Q: A methionine lies between a proline and a valine in a loop of our target, a VOC domain-containing protein from Companilactobacillus. What happens as a nanobody against this protein is altered?

Target sequence: MIKKFELMLYVNDVEKVSKFWQDALNAKELAKSPPPDGSSTVKHSVLDQVNINLFNIDFIKKYSPMVSLEFPSIMLMADDLENLHEQISKYSSEVSDISEQSGMTTFNFADPENNHIAIGKI

Starting nanobody: QVQLVESGGGLVQAGGSLRLSCAASGFITGAFFMAWYRQAPGKEREWVAAISSLGSETKYADSVKGRFTISRDNAKNTVYLQMNSLKPEDTAVYYCYVLGSDVYWGQGTQVTVSA

In silico complex, binder last:
């Protein structure tokens, strides 16, 4: 029985991306862990039993040779998509218009490092 | 709380062998791979060997290929580094590394290879 989901994201500026998740997406910081090289690792709760954990990509590239560094495709499903669109627009430099196609209402936005994330309406 | 504890270091003559162990205490969530690193005085920490979480894949730095073997025992939650044909240039502090839900490093074990 699966009880928890954690997603590891590798980014250039952990503090900046962490603040974006907190401000734009209402993520809650759970913990910070500095690796020996002084970089930051930050864990966040996005929703109950779902965490995202941010790691410095240069640290991971140097010390974790078996890990893919590609940013995954992420879709977050929300029941207040229009309000979330307005909120994300305050913090993101690039937010698409809300699109409705085949019964699916969605938009995309960029995080501070131009990684794109999608929101879908449930 | 996760802690990694290395053991098996010591002083050995060139040509000799040592087996390092890294035991994990506590729960390591979602370990993707485990690795050994080493750091000689005045140098940066360098990668030595890595093993996938299931033990099916191993990788080695060129400087240790054919001499070192990484392995794991899932029942004991332990990773090993068998070091054969040791050379004075293998002298370093050896660190266990685990990538999982976070980055974990051990405190290190000293290996000294005398001529």

A: That methionine is the target's Met66, numbering each chain sequentially rather than by an antibody scheme. All structures and binding effects here are computed, not measured. The starting nanobody has no reliably predicted placement on the target.

Q: Round 1 makes I51L+D102F. Is that an improvement on the start?

A: Yes, a predicted improvement, and it becomes the current lead. A defined complex emerges. The binder's Phe102, in CDR3, lies across the target's strand residues Ala31, Ser33, Thr41 and Lys43, while Leu51 in CDR2 only grazes Met66. A ring plausibly suits those small side chains and the lysine's hydrocarbon stem better than aspartate, though the two changes come together.

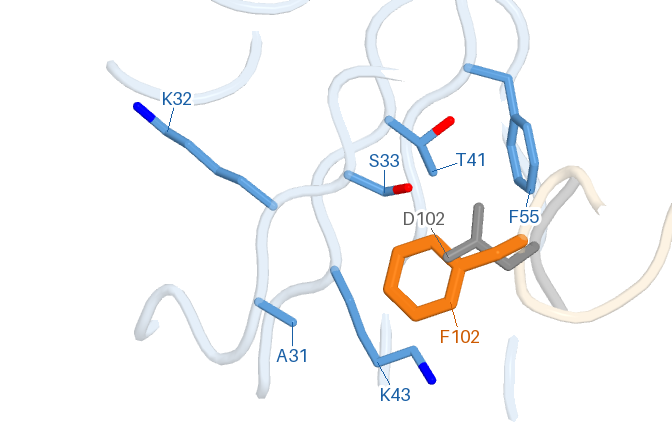
D102F beside target Ala31, Ser33, Thr41 and Lys43, with the old side chain gray, the new one orange and target residues blue. Throughout, dashed lines are the polar contacts of just the one model drawn; the text follows the consensus of the predictions, so the two can differ.

Q: Does L51I+Y97R+L99M bind more tightly than the current lead?

A: No, predicted binding is far weaker, with no dependable placement. Besides reverting position 51, this replaces two CDR3 residues: Tyr97, which rests against the target's Phe59 and Tyr63 and hydrogen-bonds to Ser64, and Leu99, which meets its Phe55, Ile60 and Val67. Charged arginine may fit poorly among those rings.

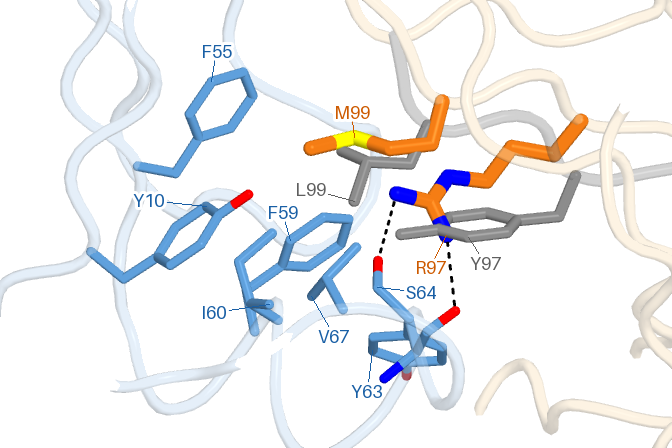
Y97R and L99M near target Phe55, Phe59, Tyr63 and Ser64.

Q: Can F33W+A50L+V103R be regarded as beneficial?

A: No, it is predicted to be severely detrimental, and the complex becomes uncertain. In the current lead, CDR1's Phe33 covers the target loop from Ser64 to Val67, CDR2's Ala50 brushes Met66, and CDR3's Val103 touches target Phe55 and Phe59. All three grow, and one gains a charge, so crowding is a possible cause.

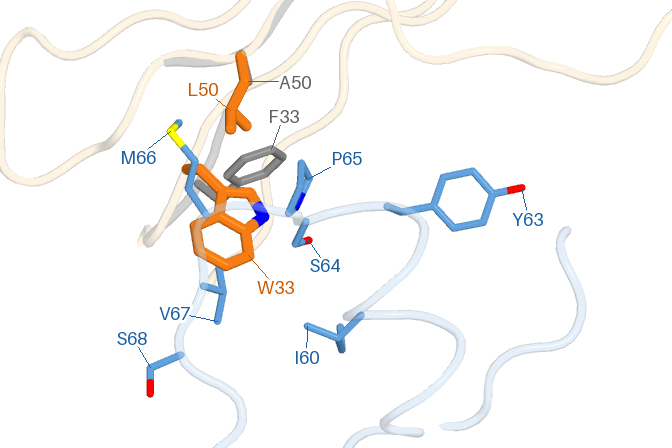
F33W and A50L, laid onto the earlier design's pose, near target Pro65, Met66 and Val67.

Q: Which way does binding move with F33Y+S101T?

A: Downward, in the prediction, and no trustworthy arrangement remains. The binder's loop-covering ring gains a hydroxyl, while CDR3's Ser101, hydrogen-bonded to the target's Glu6, gains a methyl. Either small addition might disturb a close fit.

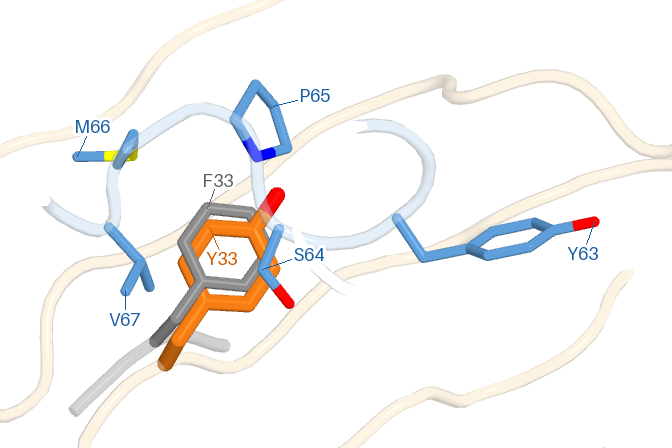
F33Y beside the target stretch from Tyr63 to Val67.

Q: Is F33D+S56G+F102D a tighter or a looser binder?

A: Looser, as modelled, with its position unresolved. CDR2's Ser56 has no consistent contact to lose, so suspicion falls on exchanging both binder rings for aspartate, which is short and costly to shield from water.

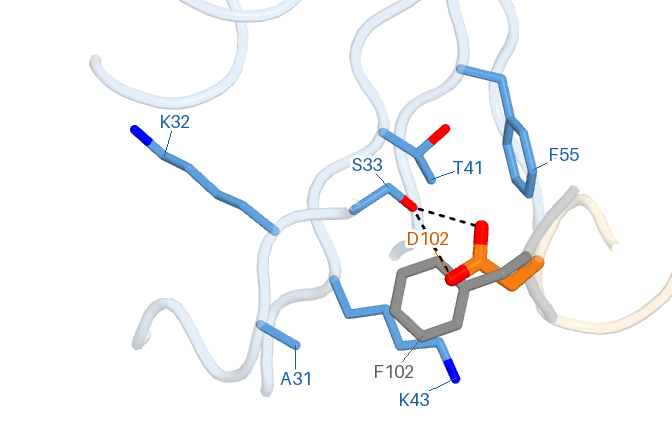
F102D near target Ala31, Ser33, Thr41 and Lys43.

Q: Could L51W+V103Y weaken the interaction?

A: Unlikely; predicted binding stays similar, and the current lead stands. The binder's Trp51 skims Met66 just as leucine does. Tyr103 keeps the target's Phe55 and Phe59, reaches Thr41 and hydrogen-bonds to the Ser39 backbone. Meanwhile target Val67 exchanges the binder's Leu99 for Phe32. There seems to be room for bulk, but the added contacts bring no net gain.

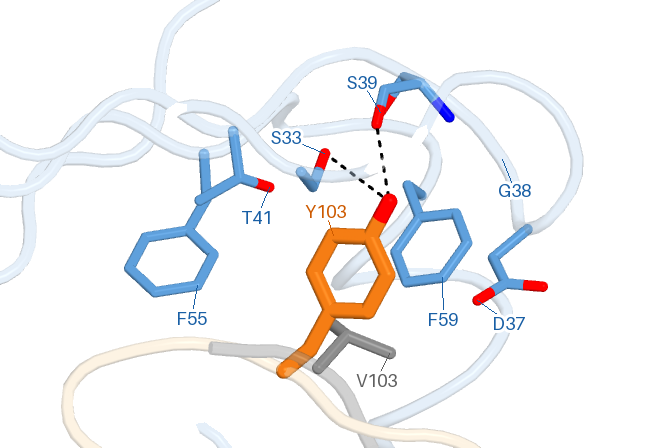
V103Y among target Ser39, Thr41, Phe55 and Phe59.

Q: Is S101Y+F102K an improvement?

A: No, the prediction is a large step backward, without a credible complex. Tyrosine may be too big to reproduce the binder serine's bond to target Glu6, and lysine replaces a ring with a positive charge near the target's own Lys43.

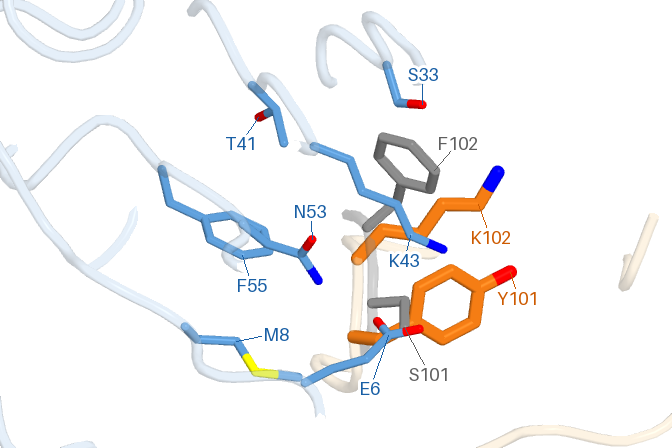
S101Y and F102K near target Glu6, Thr41 and Lys43.

Q: Does K59R+Y97D bind more tightly?

A: No, computed binding is much weaker and the placement is unreliable. The binder's Lys59, in CDR2, leans on Met66, and arginine preserves its charge. The harsher substitution, and the likelier culprit, is aspartate at 97, which removes the ring facing target Phe59 and Tyr63.

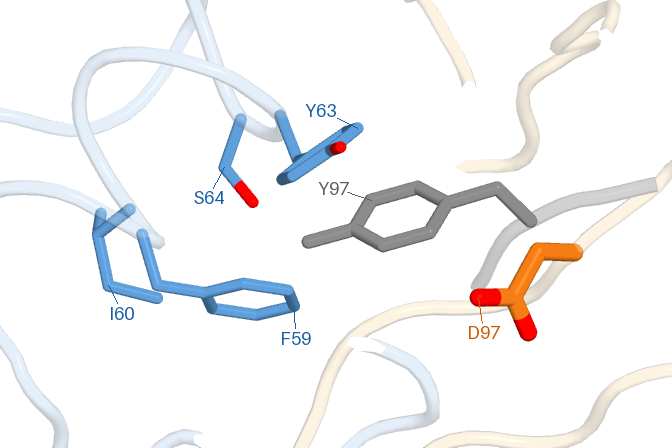
Y97D near target Phe59, Tyr63 and Ser64.

Q: Can S52L+L99Q be considered beneficial?

A: Yes, it is predicted to help, and becomes the current lead. The binder's Gln99 gives up leucine's contacts with target Ile60 and Val67, retains Phe55, and hydrogen-bonds to Tyr10 and Ser64. Its amide apparently satisfies hydroxyls that leucine cannot. Binder Phe32 now meets Val67, and Tyr97 settles against Ser64. CDR2's Leu52 only brushes Met66, as serine does, but may still contribute.

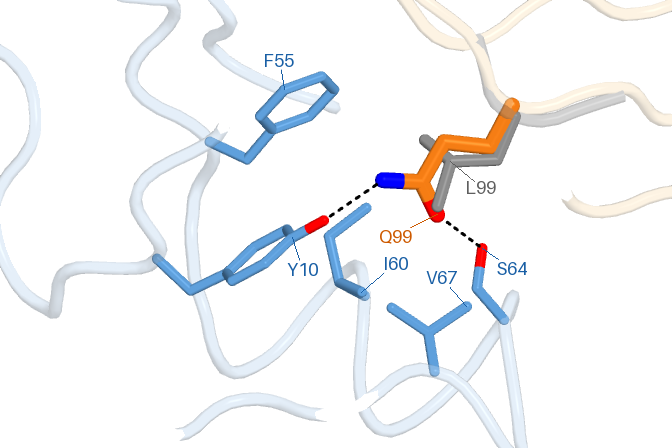
L99Q among target Tyr10, Phe55 and Ser64.

Q: In which direction does F33D+F102D move binding?

A: Sharply downward, by prediction. The binder's Asp33 retains only Met66 of the target loop. Asp102 hydrogen-bonds to target Ser33 and Thr41, but loses the ring's broad contact, which in the current lead includes Lys32. Binder Ser101 switches from Glu6 to Lys43, and binder Glu44 forms a salt bridge with target Lys62. These polar links apparently cannot repay the lost nonpolar coverage.

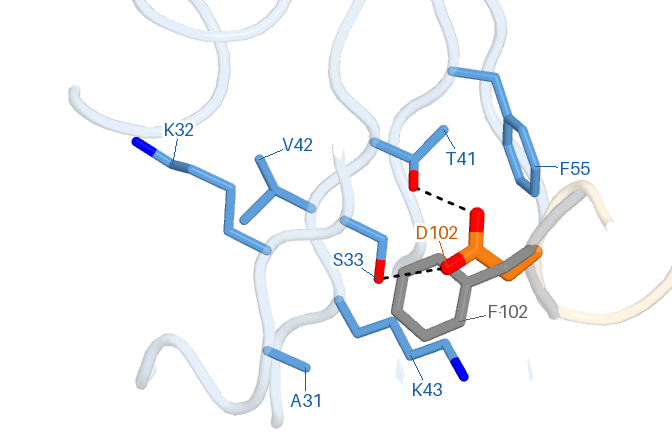
F102D beside target Ser33, Thr41 and Lys43.

Q: Is F33L+Y97R tighter or looser?

A: Far looser in the prediction, with no clear way of docking. Leucine keeps binder position 33 nonpolar but offers the target loop no flat face, and arginine again displaces the tyrosine beside target Phe59 and Tyr63. Their separate costs are unknown.

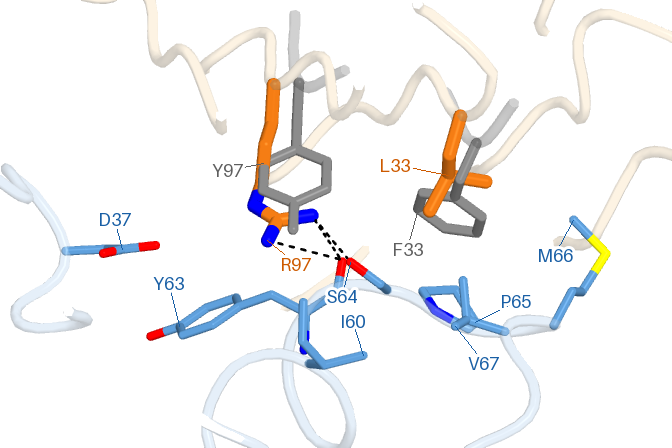
Y97R and F33L near target Tyr63, Ser64, Pro65 and Met66.

Q: Could F33Y+F102Y weaken the interaction?

A: Yes, it is expected to. The binder's Tyr33 keeps the same loop contacts, but Tyr102 loses target Ala31 and Lys32, and Tyr97 lies less closely against Ser64. Neither added hydroxyl shows a hydrogen bond to the target, so they may add bulk and polarity without reward.

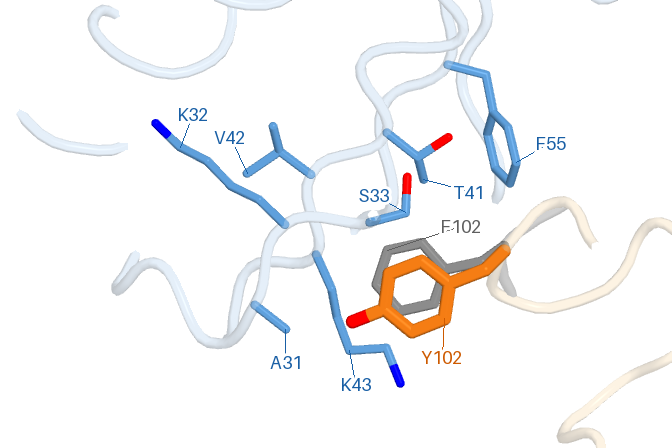
F102Y near target Ala31, Lys32, Ser33, Thr41 and Lys43.

Q: Does L52P+G100H+V103T improve on the current lead?

A: No, it is a predicted step backward. The binder's Pro52 sits more firmly on Met66, and Thr103 keeps target Phe55 and Phe59 while hydrogen-bonding to Ser39. However, CDR3's His100 skims only Phe55, where glycine also skims target Met8, and binder Phe32 leaves Val67. Adding proline and removing glycine could strain the binder's loops, though the contacts do not settle it.

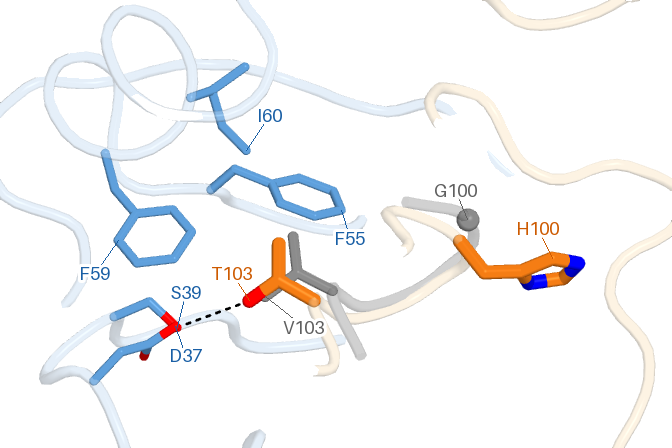
V103T and G100H near target Ser39, Phe55 and Phe59.

Q: Does L52W+V103T bind more tightly?

A: No, modelled binding is much weaker. The binder's Trp52 goes beyond leucine's light touch to press on target Met66 and Val67, and Thr103 retains Phe55 and Phe59, this time without the Ser39 bond. The contacts do not explain such a drop, although a hydroxyl against phenyl rings may be unfavorable.

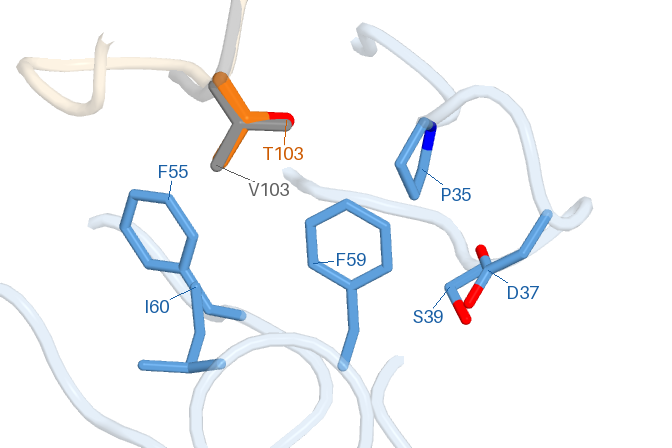
V103T beside target Phe55 and Phe59.

Q: Is F33W+Y97Q+F102Y beneficial?

A: No, it is computed to be strongly detrimental, leaving the docking in doubt. The binder's rings at 33 and 102 grow, while the one against target Phe59 and Tyr63 disappears. Glutamine can hydrogen-bond, but probably cannot replace that aromatic surface.

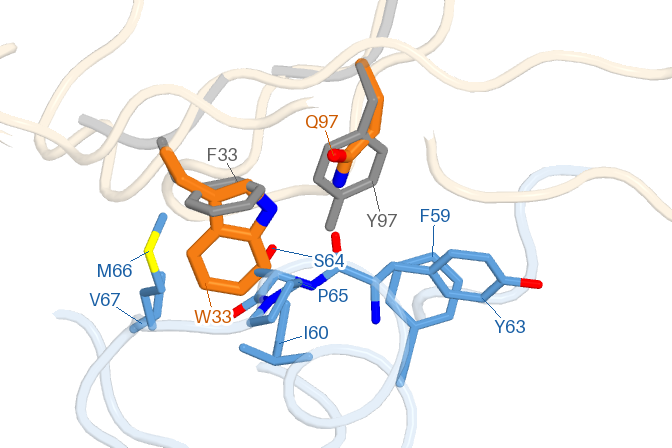
F33W and Y97Q, laid onto the earlier design's pose, near target Phe59, Tyr63 and Met66.

Q: Which way does Q99L+F102D shift binding?

A: Downward, according to the prediction. The binder's Leu99 regains target Ile60 and Val67 but forfeits the bonds to Tyr10 and Ser64. Asp102 keeps only Lys43 and a hydrogen bond to target Ser33, and binder Ser101 loses Glu6. This reverses parts of two earlier gains, so either reversal could matter.

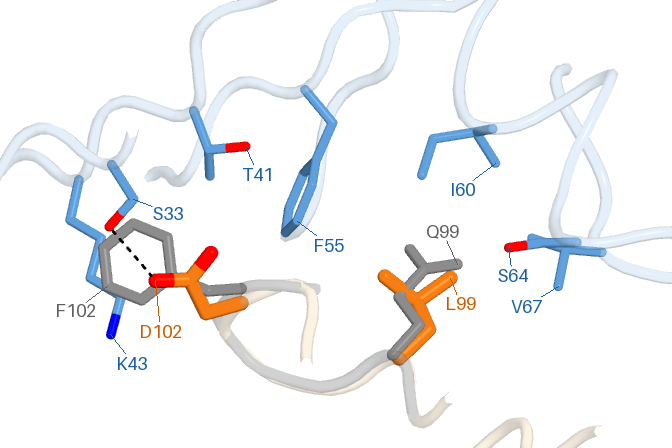
F102D and Q99L near target Ser33, Lys43, Phe55 and Ser64.

Q: Is I28T+L51Y tighter or looser?

A: Tighter, as predicted, making it the current lead. Binder position 28, in CDR1, has no lasting target contact with either side chain, and Tyr51 merely grazes Met66, like leucine. The contacts offer no explanation; an effect on the binder's own loops is possible.

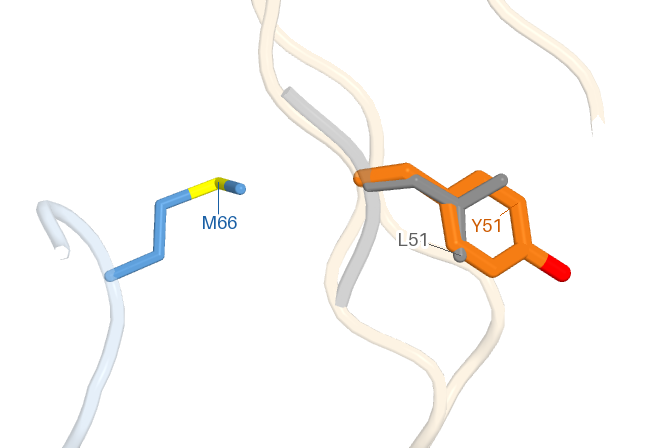
L51Y near target Met66.

Q: Could F33M+K59F weaken the interaction?

A: Yes, the predicted weakening is large. The binder's Met33 touches target Ser64, Pro65 and Val67, just as phenylalanine does in the current lead, and Phe59 of the binder inherits lysine's contact with Met66. The one loss is binder Glu57's contact with Met66, which hardly explains the drop. Flexible methionine may fit less well than a rigid ring.

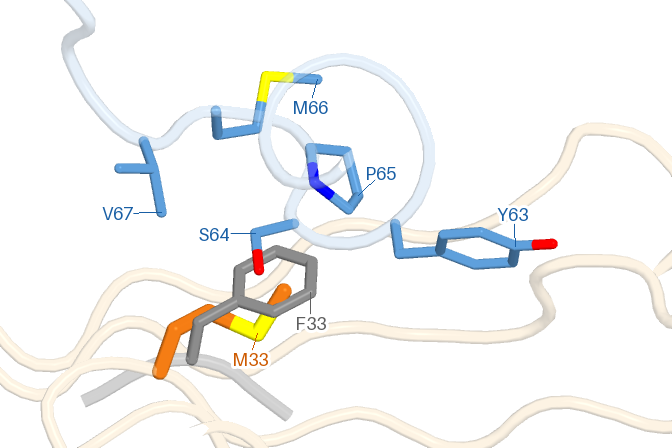
F33M beside target Ser64, Pro65, Met66 and Val67.

Q: Is F32I+L54A+E57Q an improvement?

A: Yes, a predicted improvement, and it is kept. CDR1's Ile32 retains target Met8 but releases Val67. In CDR2, Gln57 touches Met66 more lightly than glutamate, and position 54 has no regular contact either way. Contacts shrink, so they do not account for the gain; the smaller side chains might let their neighbors settle better.

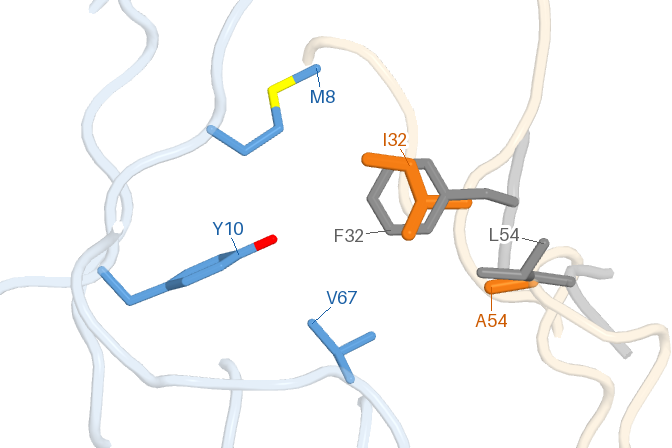
F32I and L54A with target Met8, Tyr10 and Val67.

Q: Which design is best overall?

A: That last one, which carries I28T+F32I+L51Y+S52L+L54A+E57Q+L99Q+D102F relative to the start. It is predicted to bind far better than the starting nanobody, with a confidently modelled interface.

Final nanobody: QVQLVESGGGLVQAGGSLRLSCAASGFTTGAIFMAWYRQAPGKEREWVAAYLSAGSQTKYADSVKGRFTISRDNAKNTVYLQMNSLKPEDTAVYYCYVQGSFVYWGQGTQVTVSA

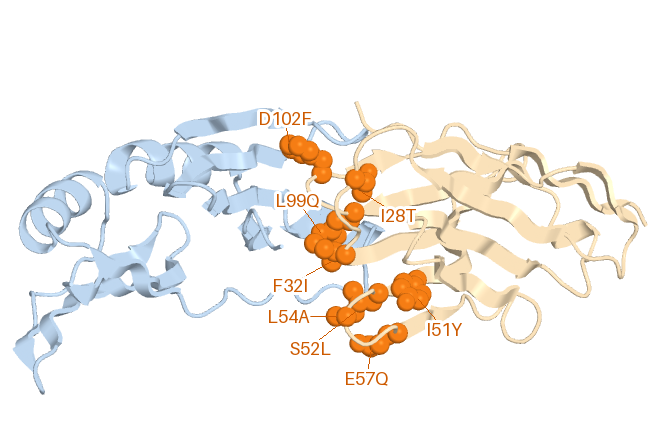
The final complex, with the target pale blue, the binder pale orange and side chains that differ from the start as orange spheres.

Q: What does this target want from a binder?

A: The predictions favor aromatic coverage with well-placed neutral hydrogen bonds, though every round combines changes, so individual preferences are inferences. Phenylalanine suits binder position 33, over the target's Ser64 to Val67 loop, and position 102, across Ala31, Lys32, Ser33, Thr41 and Lys43. Tyrosine suits 97, meeting target Phe59 and Tyr63 while bonding to Ser64. Glutamine at 99 reaches the hydroxyls of Tyr10 and Ser64, and a small serine at 101 bonds to Glu6 and, through its backbone, Asn53.

Around that core, the binder's Val103 meets target Phe55 and Phe59, Ile32 meets Met8, and Leu52 and Lys59 lie against Met66. From the framework, Tyr37 and Trp105 both contact target Tyr63, with Tyr37 also bonding to its backbone. Binder position 51 tolerates large rings, as 103 appears to tolerate tyrosine.

The predictions argue against charge at binder positions 33, 97 and 102, and even conservative replacements of the two phenylalanines appear only in variants that fare worse. Extra contacts alone are a poor reason to keep a change.